User: How does a nanobody grip a surface that mixes exposed aromatic rings, acidic side chains and strand backbone, each needing a different kind of partner? My target is a DUF4354 family protein from Enterobacter kobei.

Target: MFYKIIMFVYAALIFPTFASQVDDIAVFAFENSIGSISDNRNEAYVKSFNVTITNLSNEKVDLKGLCLKAFSPDKQSFVLHEADEILLTGSLKGNESLDGQATFVSKNSDVHNASMLKISKSC

Starting nanobody: QVQLVESGGGLVQAGGSLRLSCAASGRTSSIKRTGWFRQAPGKERDIVAAIFWRDGSTYYADSVKGRFTISRDNAKNTVYLQMNSLKPEDTAVYYCNAIVPTGRRYVFDGSWGQGTQVTVSS

Here is the predicted structure of the unmutated complex.
């Protein structure tokens, strides 16, 4: 019994690390606010988050080329309107975290239902 | 650095309660934030709750709001997660995480405990 458990742990250590994979990046958001943006022809709705990105791996991760996405519980995704530069181009050594702010937008008020953020390779 | 030791996990019936502890040692005066994460088999590690050491502000995942409470005892450098009204879907390994400044603005070095198992039976 214990030998099989040890062998599974050992086999996981032999496999290539997921350090460069988005699955090893945890994202959470807090202290959100909602609002709207108007110009002379359009109205848009926004939601802002305080964001934490955590590198769960032992490998360096570069956020450049990755995308921060927001989702509602029904799996609808929302467009990033703006974010602190470090969330877009920062890098994290193993086990590092970074904090920043990000704002998402939709043409209707659907973005106000956004509750979950993820990092994705698909931009 | 900072070392973290979790305790208080175990087996509990649905509707029951557990209190997890995360004892910090080492350079604890630099800790900015302590959080609890959990990972069920085959799932990603997700945030559960966090507490900021300076002002005591807290964060909770939607799935645990109203049921879980995070708190801190400054004298003991220990953060607690009181888990009430436990459900089978709360079954996971619970990990404590603490972050400290790196000297790079907005970037923090993180330490993790080894985890404590929580199992909620129906």
């Amino acid at each position: 019994m214990f030998y099989k458990i040890i062998m599974f742990v050992y086999a996981a250590l032999i496999f290539p690390t997921f350090a460069s994979q988005v699955d090893d990046i945890a994202v959470f958001a807090f202290e959100n606010s909602i609002g709207s943006i108007s110009d002379n022809r359009n109205e848009a709705y926004v939601k802002s988050f305080n964001v934490t990105i955590t590198n769960l791996s032992n490998e360096k991760v570069d956020l450049k080329g990755l995308c921060l996405k927001a989702f509602s519980p029904d799996k609808q995704s929302f467009v990033l309107h703006e974010a602190d530069e470090i969330l877009l181009t920062g890098s994290l050594k193993g086990n590092e975290s970074l904090d920043g702010q990000a704002t998402f937008v939709s043409k209707n008020s659907d973005v106000h239902n956004a509750s979950m953020l993820k990092i994705s390779k698909s931009c | 650095q900072v070392q973290l030791v979790e305790s208080g996990g175990g087996l509990v019936q649905a509707g029951g309660s557990l209190r997890l502890s995360c004892a910090a040692s080492g350079r604890t005066s630099s800790i900015k934030r302590t959080g609890w994460f959990r990972q069920a088999p085959g799932k990603e590690r997700d945030i559960v709750a966090a507490i900021f050491w300076r002002d005591g502000s807290t964060y909770y995942a939607d799935s645990v709001k109203g049921r879980f409470t995070i708190s801190r005892d400054n004298a003991k450098n220990t953060v607690y997660l009181q888990m009430n009204s436990l459900k089978p879907e709360d079954t996971a390994v619970y990990y404590c995480n603490a972050i400290v400044p790196t000297g790079r603005r907005y970037v923090f070095d993180g330490s993790w405990g080894q985890g404590t198992q929580v199992t909620v039976s129906s």

Expert: The starting binder covers target Phe28 and Phe30 with framework and CDR2 side chains, while its CDR3 backbone pairs with target Asn95, Ser97 and Asp99. Numbering is sequential along each chain and follows no antibody scheme. Every structure and outcome here is computed, not measured. Each trial is compared with the parent, the best design so far.

User: If we make p.Lys32Tyr, do we lose affinity?

Expert: Yes, predicted affinity falls sharply. Neither residue at this CDR1 position holds a steady target contact, so local chemistry doesn't explain it. The binder shifts, and its Arg104 loses a hydrogen bond to the backbone of target Ser91.

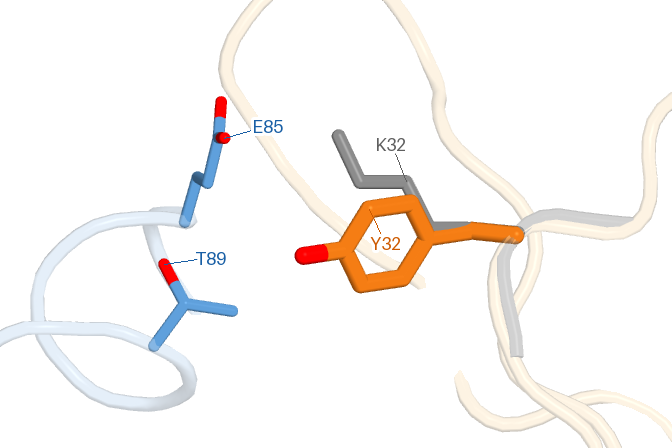
The p.Lys32Tyr site, with the parent laid onto the new pose: old side chain gray, new one orange, and target Glu85 and Thr89 blue. Each close-up shows one of several predicted models, with close polar atoms joined by dashes; the discussion ignores those that don't recur across predictions.

User: How would you describe the impact of p.Arg33His + p.Phe108Ser + p.Gly110Glu?

Expert: Strongly negative, by prediction. In the parent, CDR1 Arg33 forms a salt bridge with target Asp99, while CDR3 Phe108 and Gly110 pair with the target backbone. The variant cannot be placed reliably, and no single substitution can be blamed.

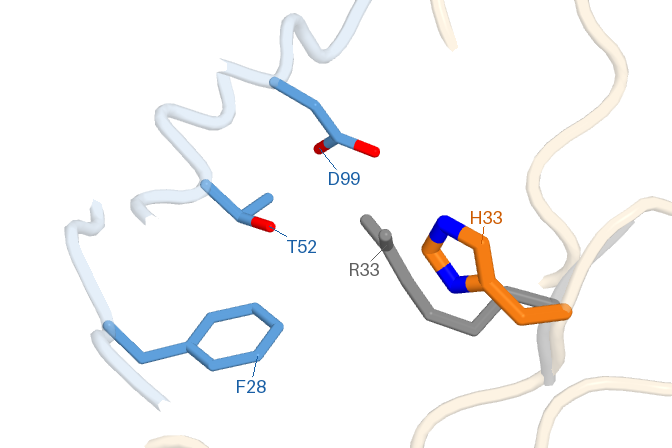
The p.Arg33His site, with the variant laid onto the parent's pose, beside target Phe28, Thr52 and Asp99.

User: Say whether p.Arg33His + p.Thr58Ile + p.Tyr106Gly raises binding.

Expert: It does in the model, and this becomes the parent. Binder His33 gives up the salt bridge, keeps a hydrogen bond to target Thr52 and settles against target Phe28 and Phe30, which may suit its flat ring. CDR2 Ile58 only grazes that Phe30, and CDR3 Gly106 retains the backbone bond to target Asp99. The credit belongs to the set.

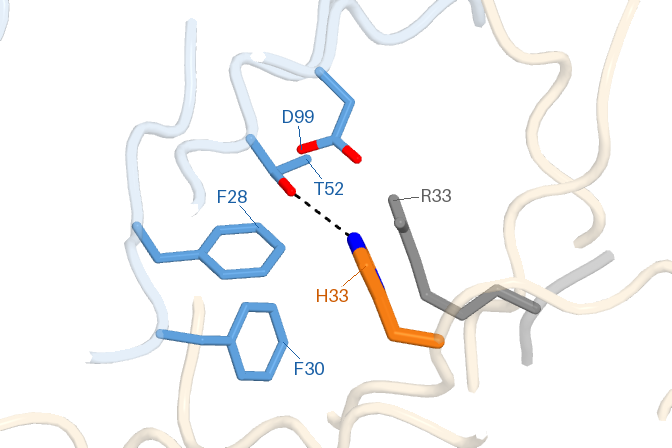
The p.Arg33His site with target Phe28, Phe30, Thr52 and Asp99.

User: I'm deciding whether to order p.Ile51Phe. Does it bind better or worse than the parent?

Expert: Much worse, as predicted binding goes. CDR2 Ile51 hardly reaches target Phe30, and the variant has no dependable binding position. Perhaps the larger ring disturbs the nanobody's own packing.

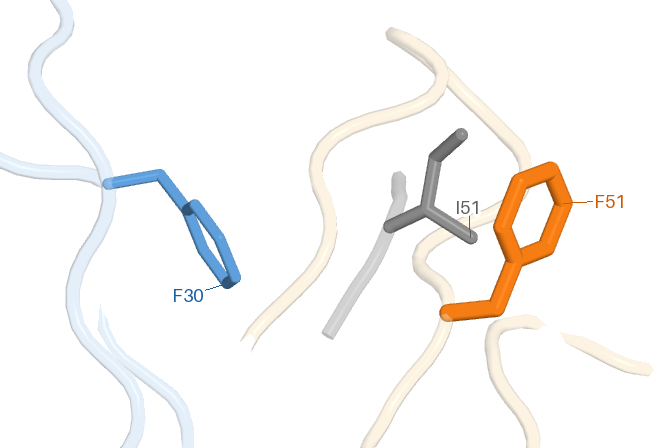
The p.Ile51Phe site with target Phe30.

User: Rate p.Phe52Lys: helps, hurts, or neutral?

Expert: It helps predicted binding and is carried forward. Both CDR2 side chains rest on target Phe30, lysine presumably through its hydrocarbon stem. That shared contact doesn't explain the gain.

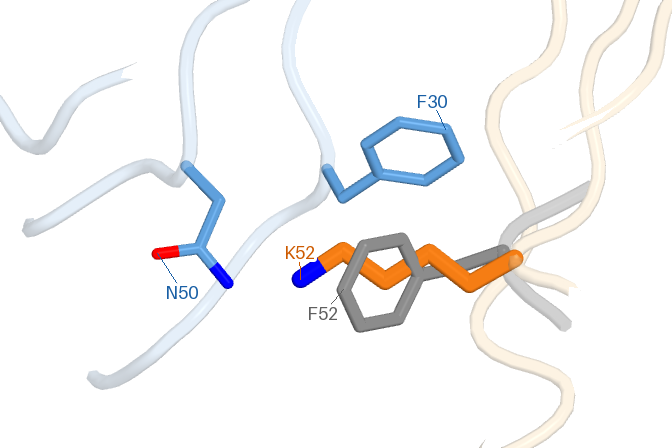
The p.Phe52Lys site with target Phe30 and Asn50.

User: Does binding survive p.Ile99Ser + p.Arg104Pro + p.Phe108Pro intact?

Expert: No, it is predicted to weaken, and the binder sits differently. In CDR3, residue 99 leaves target Ser97 for Val27 and Phe28. Binder Pro104 loses the salt bridge to target Glu96, and Pro108 the backbone bond to target Ser97. Proline lacks an amide hydrogen, so it may disrupt strand pairing.

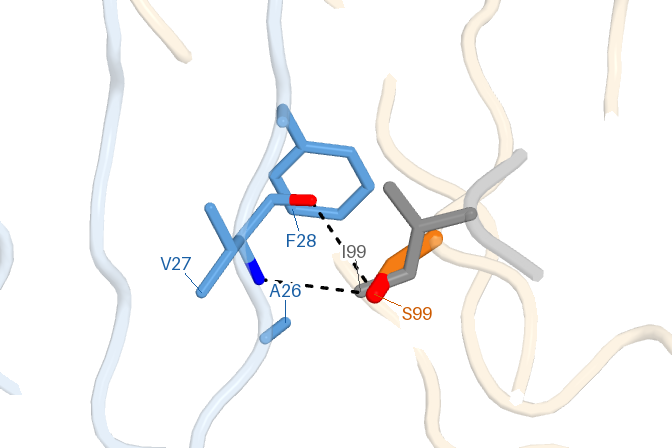
The p.Ile99Ser site, with the parent laid onto the new pose, beside target Ala26, Val27 and Phe28.

User: Do we lose affinity with p.Tyr59Trp?

Expert: Yes, computed affinity falls. CDR2 Tyr59 lies across target Phe28, Ala29 and Phe30, whereas tryptophan loses Phe28. The bigger ring seems to fit this patch less well.

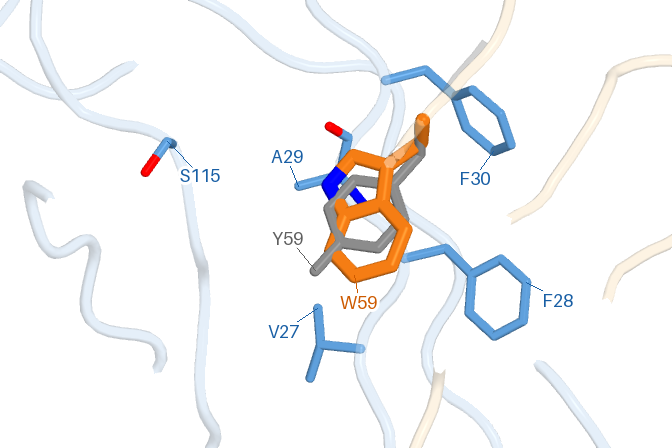
The p.Tyr59Trp site with target Phe28, Ala29 and Phe30.

User: What is the impact of p.His33Tyr?

Expert: Negative, the prediction suggests. Tyrosine touches target Phe28 and Thr52 but loses histidine's hydrogen bond to Thr52 and its contact with Phe30. The compact imidazole may be better shaped to pack and bond at once.

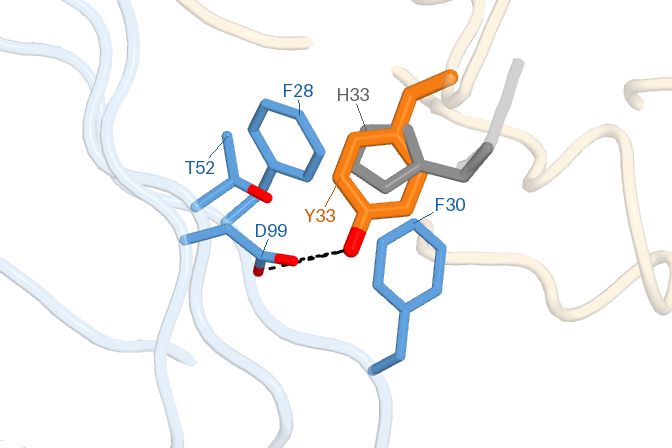
The p.His33Tyr site with target Phe28, Phe30 and Thr52.

User: Does p.Val107Thr raise binding?

Expert: It doesn't; it greatly lowers modelled binding. CDR3 Val107 nestles against target Glu96 and Leu98, and threonine keeps only Leu98. The shapes are similar, so the likely cost is a hydroxyl in a nonpolar spot.

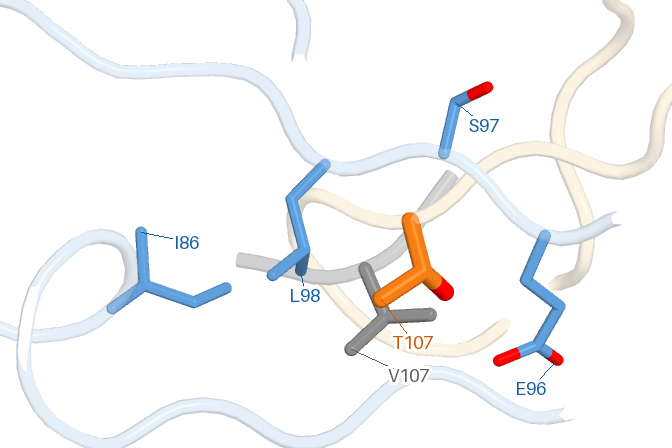
The p.Val107Thr site with target Ile86, Glu96 and Leu98.

User: Would p.Asp109Pro bind better or worse than the parent?

Expert: Worse; expected binding drops steeply. Proline removes a CDR3 negative charge near target Glu96, but only brushes that residue and Asn95. Binder Gly106 also loses its backbone bond to target Asp99, suggesting that strand distortion outweighs any relief from repulsion.

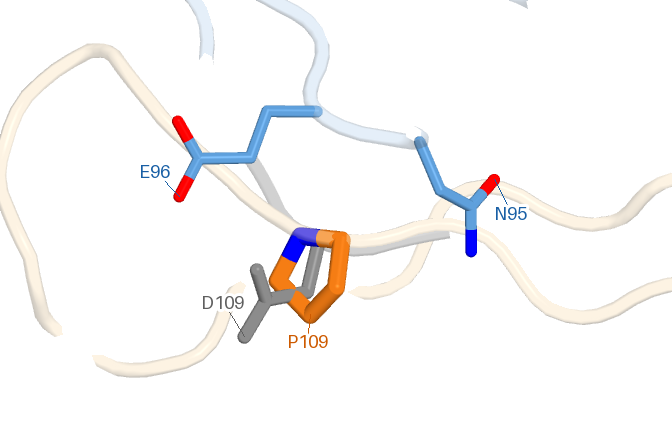
The p.Asp109Pro site with target Asn95 and Glu96.

User: Rate p.His33Met + p.Gly106Tyr + p.Gly110Asp: helps, hurts, or neutral?

Expert: It hurts badly in the prediction. The parent uses these positions to contact the target's aromatic pair and the backbone of its Asp99 and Asn95. No trustworthy complex emerges for the variant, so the cause is unresolved.

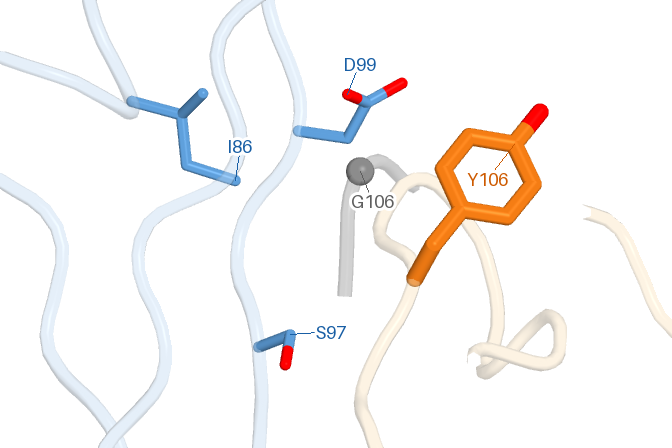
The p.Gly106Tyr site, with the variant laid onto the parent's pose, beside target Ile86, Ser97 and Asp99.

User: Does binding survive p.Lys52Leu intact?

Expert: Yes, predicted binding is about the same. Leucine leans on target Phe30 as lysine does, so the positive charge appears dispensable. The parent keeps lysine.

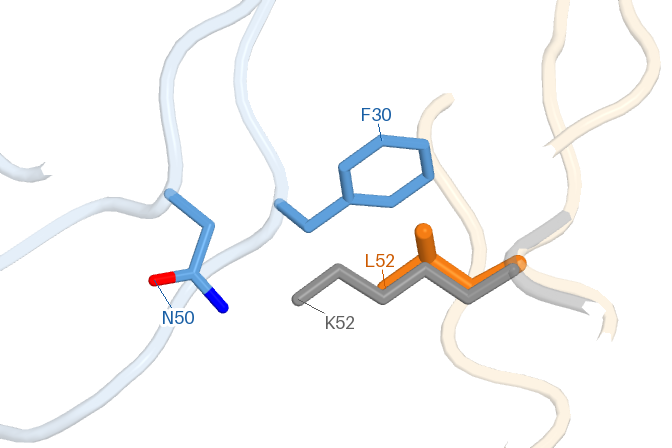
The p.Lys52Leu site with target Phe30 and Asn50.

User: If we make p.Lys52Asn, do we lose affinity?

Expert: No, modelled affinity is kept, and the parent stays. Asparagine also meets target Phe30. With three dissimilar side chains performing alike, the earlier gain may come from removing phenylalanine's bulky ring.

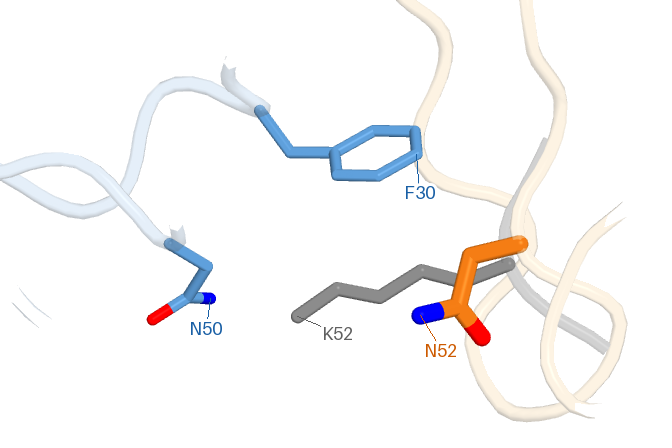
The p.Lys52Asn site with target Phe30 and Asn50.

User: How would you describe the impact of p.Ala50Leu?

Expert: Very negative, according to the model. Both CDR2 residues contact target Phe28 and Phe30, but with leucine, binder His33 loses Phe28. Binder Arg45 and Asp62 also part from target Leu56 and Ser115, respectively. The extra bulk probably wedges the surfaces apart.

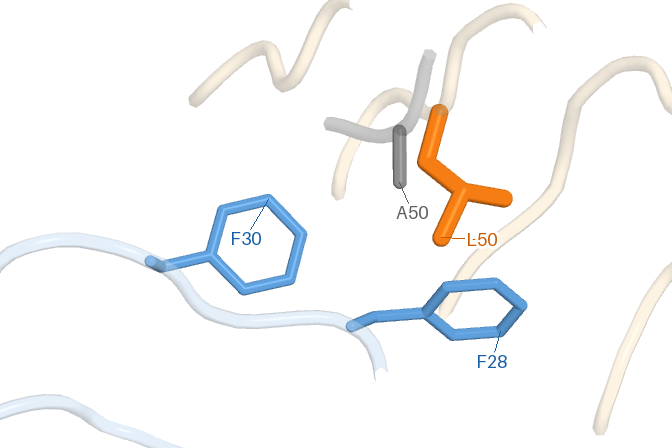
The p.Ala50Leu site with target Phe28 and Phe30.

User: Say whether p.Ser57Thr + p.Arg104Lys + p.Gly110Arg raises binding.

Expert: It doesn't; computed binding declines. CDR2 Thr57 sits more firmly on target Phe30, and binder Arg110 adds hydrogen bonds to target Thr54 and Ser97. However, binder Lys104 loses the salt bridge to target Glu96, and binder Ile99 leaves Ser97. Those losses may outweigh the additions.

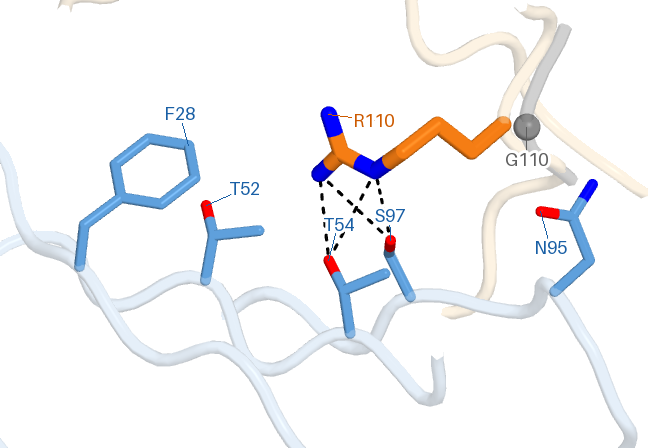
The p.Gly110Arg site with target Thr54, Asn95 and Ser97.

User: I'm considering ordering p.Val107Leu. Is it better or worse than the parent?

Expert: Neither; predicted binding is about the same, so valine stays. Leucine trades close packing on target Glu96 and Leu98 for lighter, wider contact, and binder Gly106 loses its backbone bond. Given the threonine result, nonpolar character seems to matter more than exact shape.

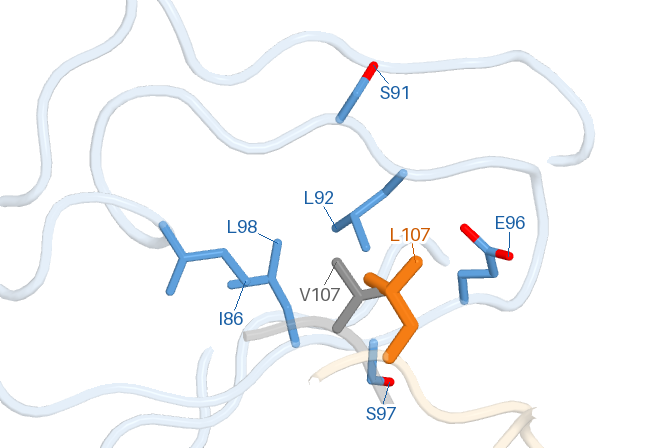
The p.Val107Leu site with target Ser91, Leu92, Glu96 and Leu98.

User: Rate p.Lys32Tyr on the present parent: helps, hurts, or neutral?

Expert: It helps in the model and is kept. In this parent, Lys32 forms a salt bridge with target Asp99. Tyrosine replaces that with a hydrogen bond and packing against the same residue. This substitution fares very poorly in the starting design, so the intervening changes probably position it differently.

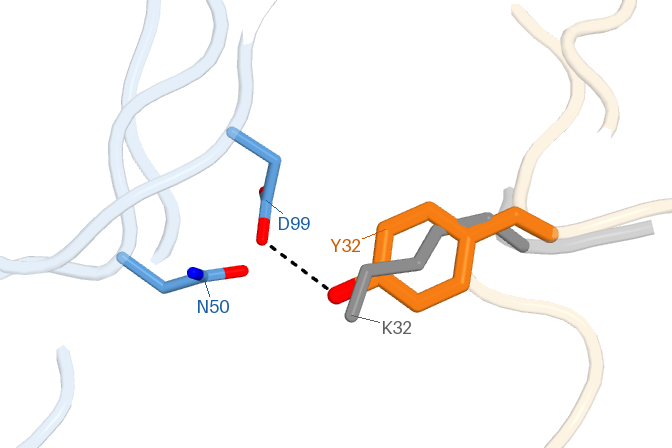
The p.Lys32Tyr site with target Asn50 and Asp99.

User: Does binding survive p.Ile99Val + p.Arg104Lys + p.Gly106Thr intact?

Expert: No, it is expected to weaken severely. In the parent, these CDR3 positions engage target Ser97, Glu96 and Asp99, respectively. The variant's placement is too uncertain to show which change matters.

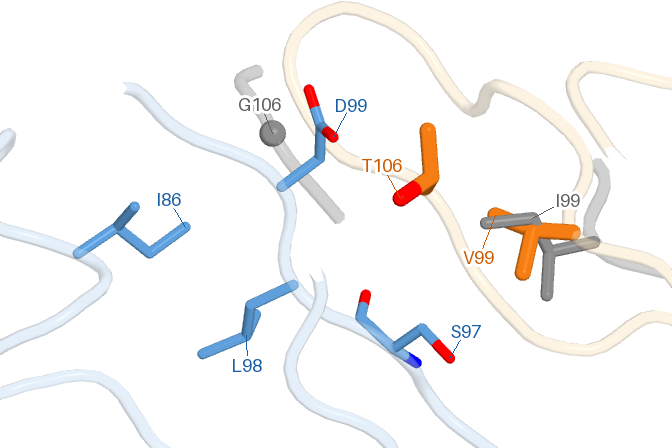
The p.Gly106Thr and p.Ile99Val sites, with the variant laid onto the parent's pose, beside target Ser97, Leu98 and Asp99.

User: Which design is best overall?

Expert: The one carrying p.Lys32Tyr + p.Arg33His + p.Phe52Lys + p.Thr58Ile + p.Tyr106Gly. It is predicted to bind far better than the start, with a confidently modelled interface.

Final nanobody: QVQLVESGGGLVQAGGSLRLSCAASGRTSSIYHTGWFRQAPGKERDIVAAIKWRDGSIYYADSVKGRFTISRDNAKNTVYLQMNSLKPEDTAVYYCNAIVPTGRRGVFDGSWGQGTQVTVSS

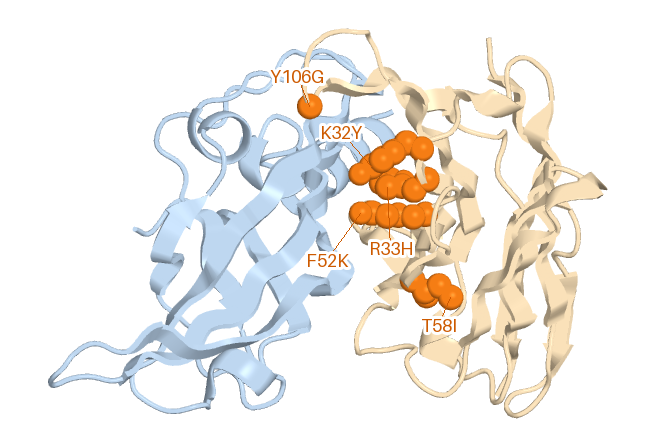
The whole final complex, target pale blue and binder pale orange, with side chains that differ from the start as orange spheres.

User: What does this target want from a binder?

Expert: The predictions favor a close, uncrowded cover for target Phe28 and Phe30. On the binder, that means a small Ala50, Tyr59 rather than tryptophan, and His33, which also bonds to target Thr52. Binder position 52 accepts lysine, leucine or asparagine in preference to phenylalanine.

They also favor a CDR3 strand whose residues 106, 108 and 110 pair with target Asp99, Ser97 and Asn95, with nonpolar valine or leucine at binder 107. Binder Arg104 is worth keeping opposite target Glu96, though no trial isolates it. Binder Tyr32 suits target Asp99, but its benefit depends on the surrounding sequence.

In the binder, avoid extra bulk at 50 and 51, a polar threonine at 107 and proline within the pairing strand.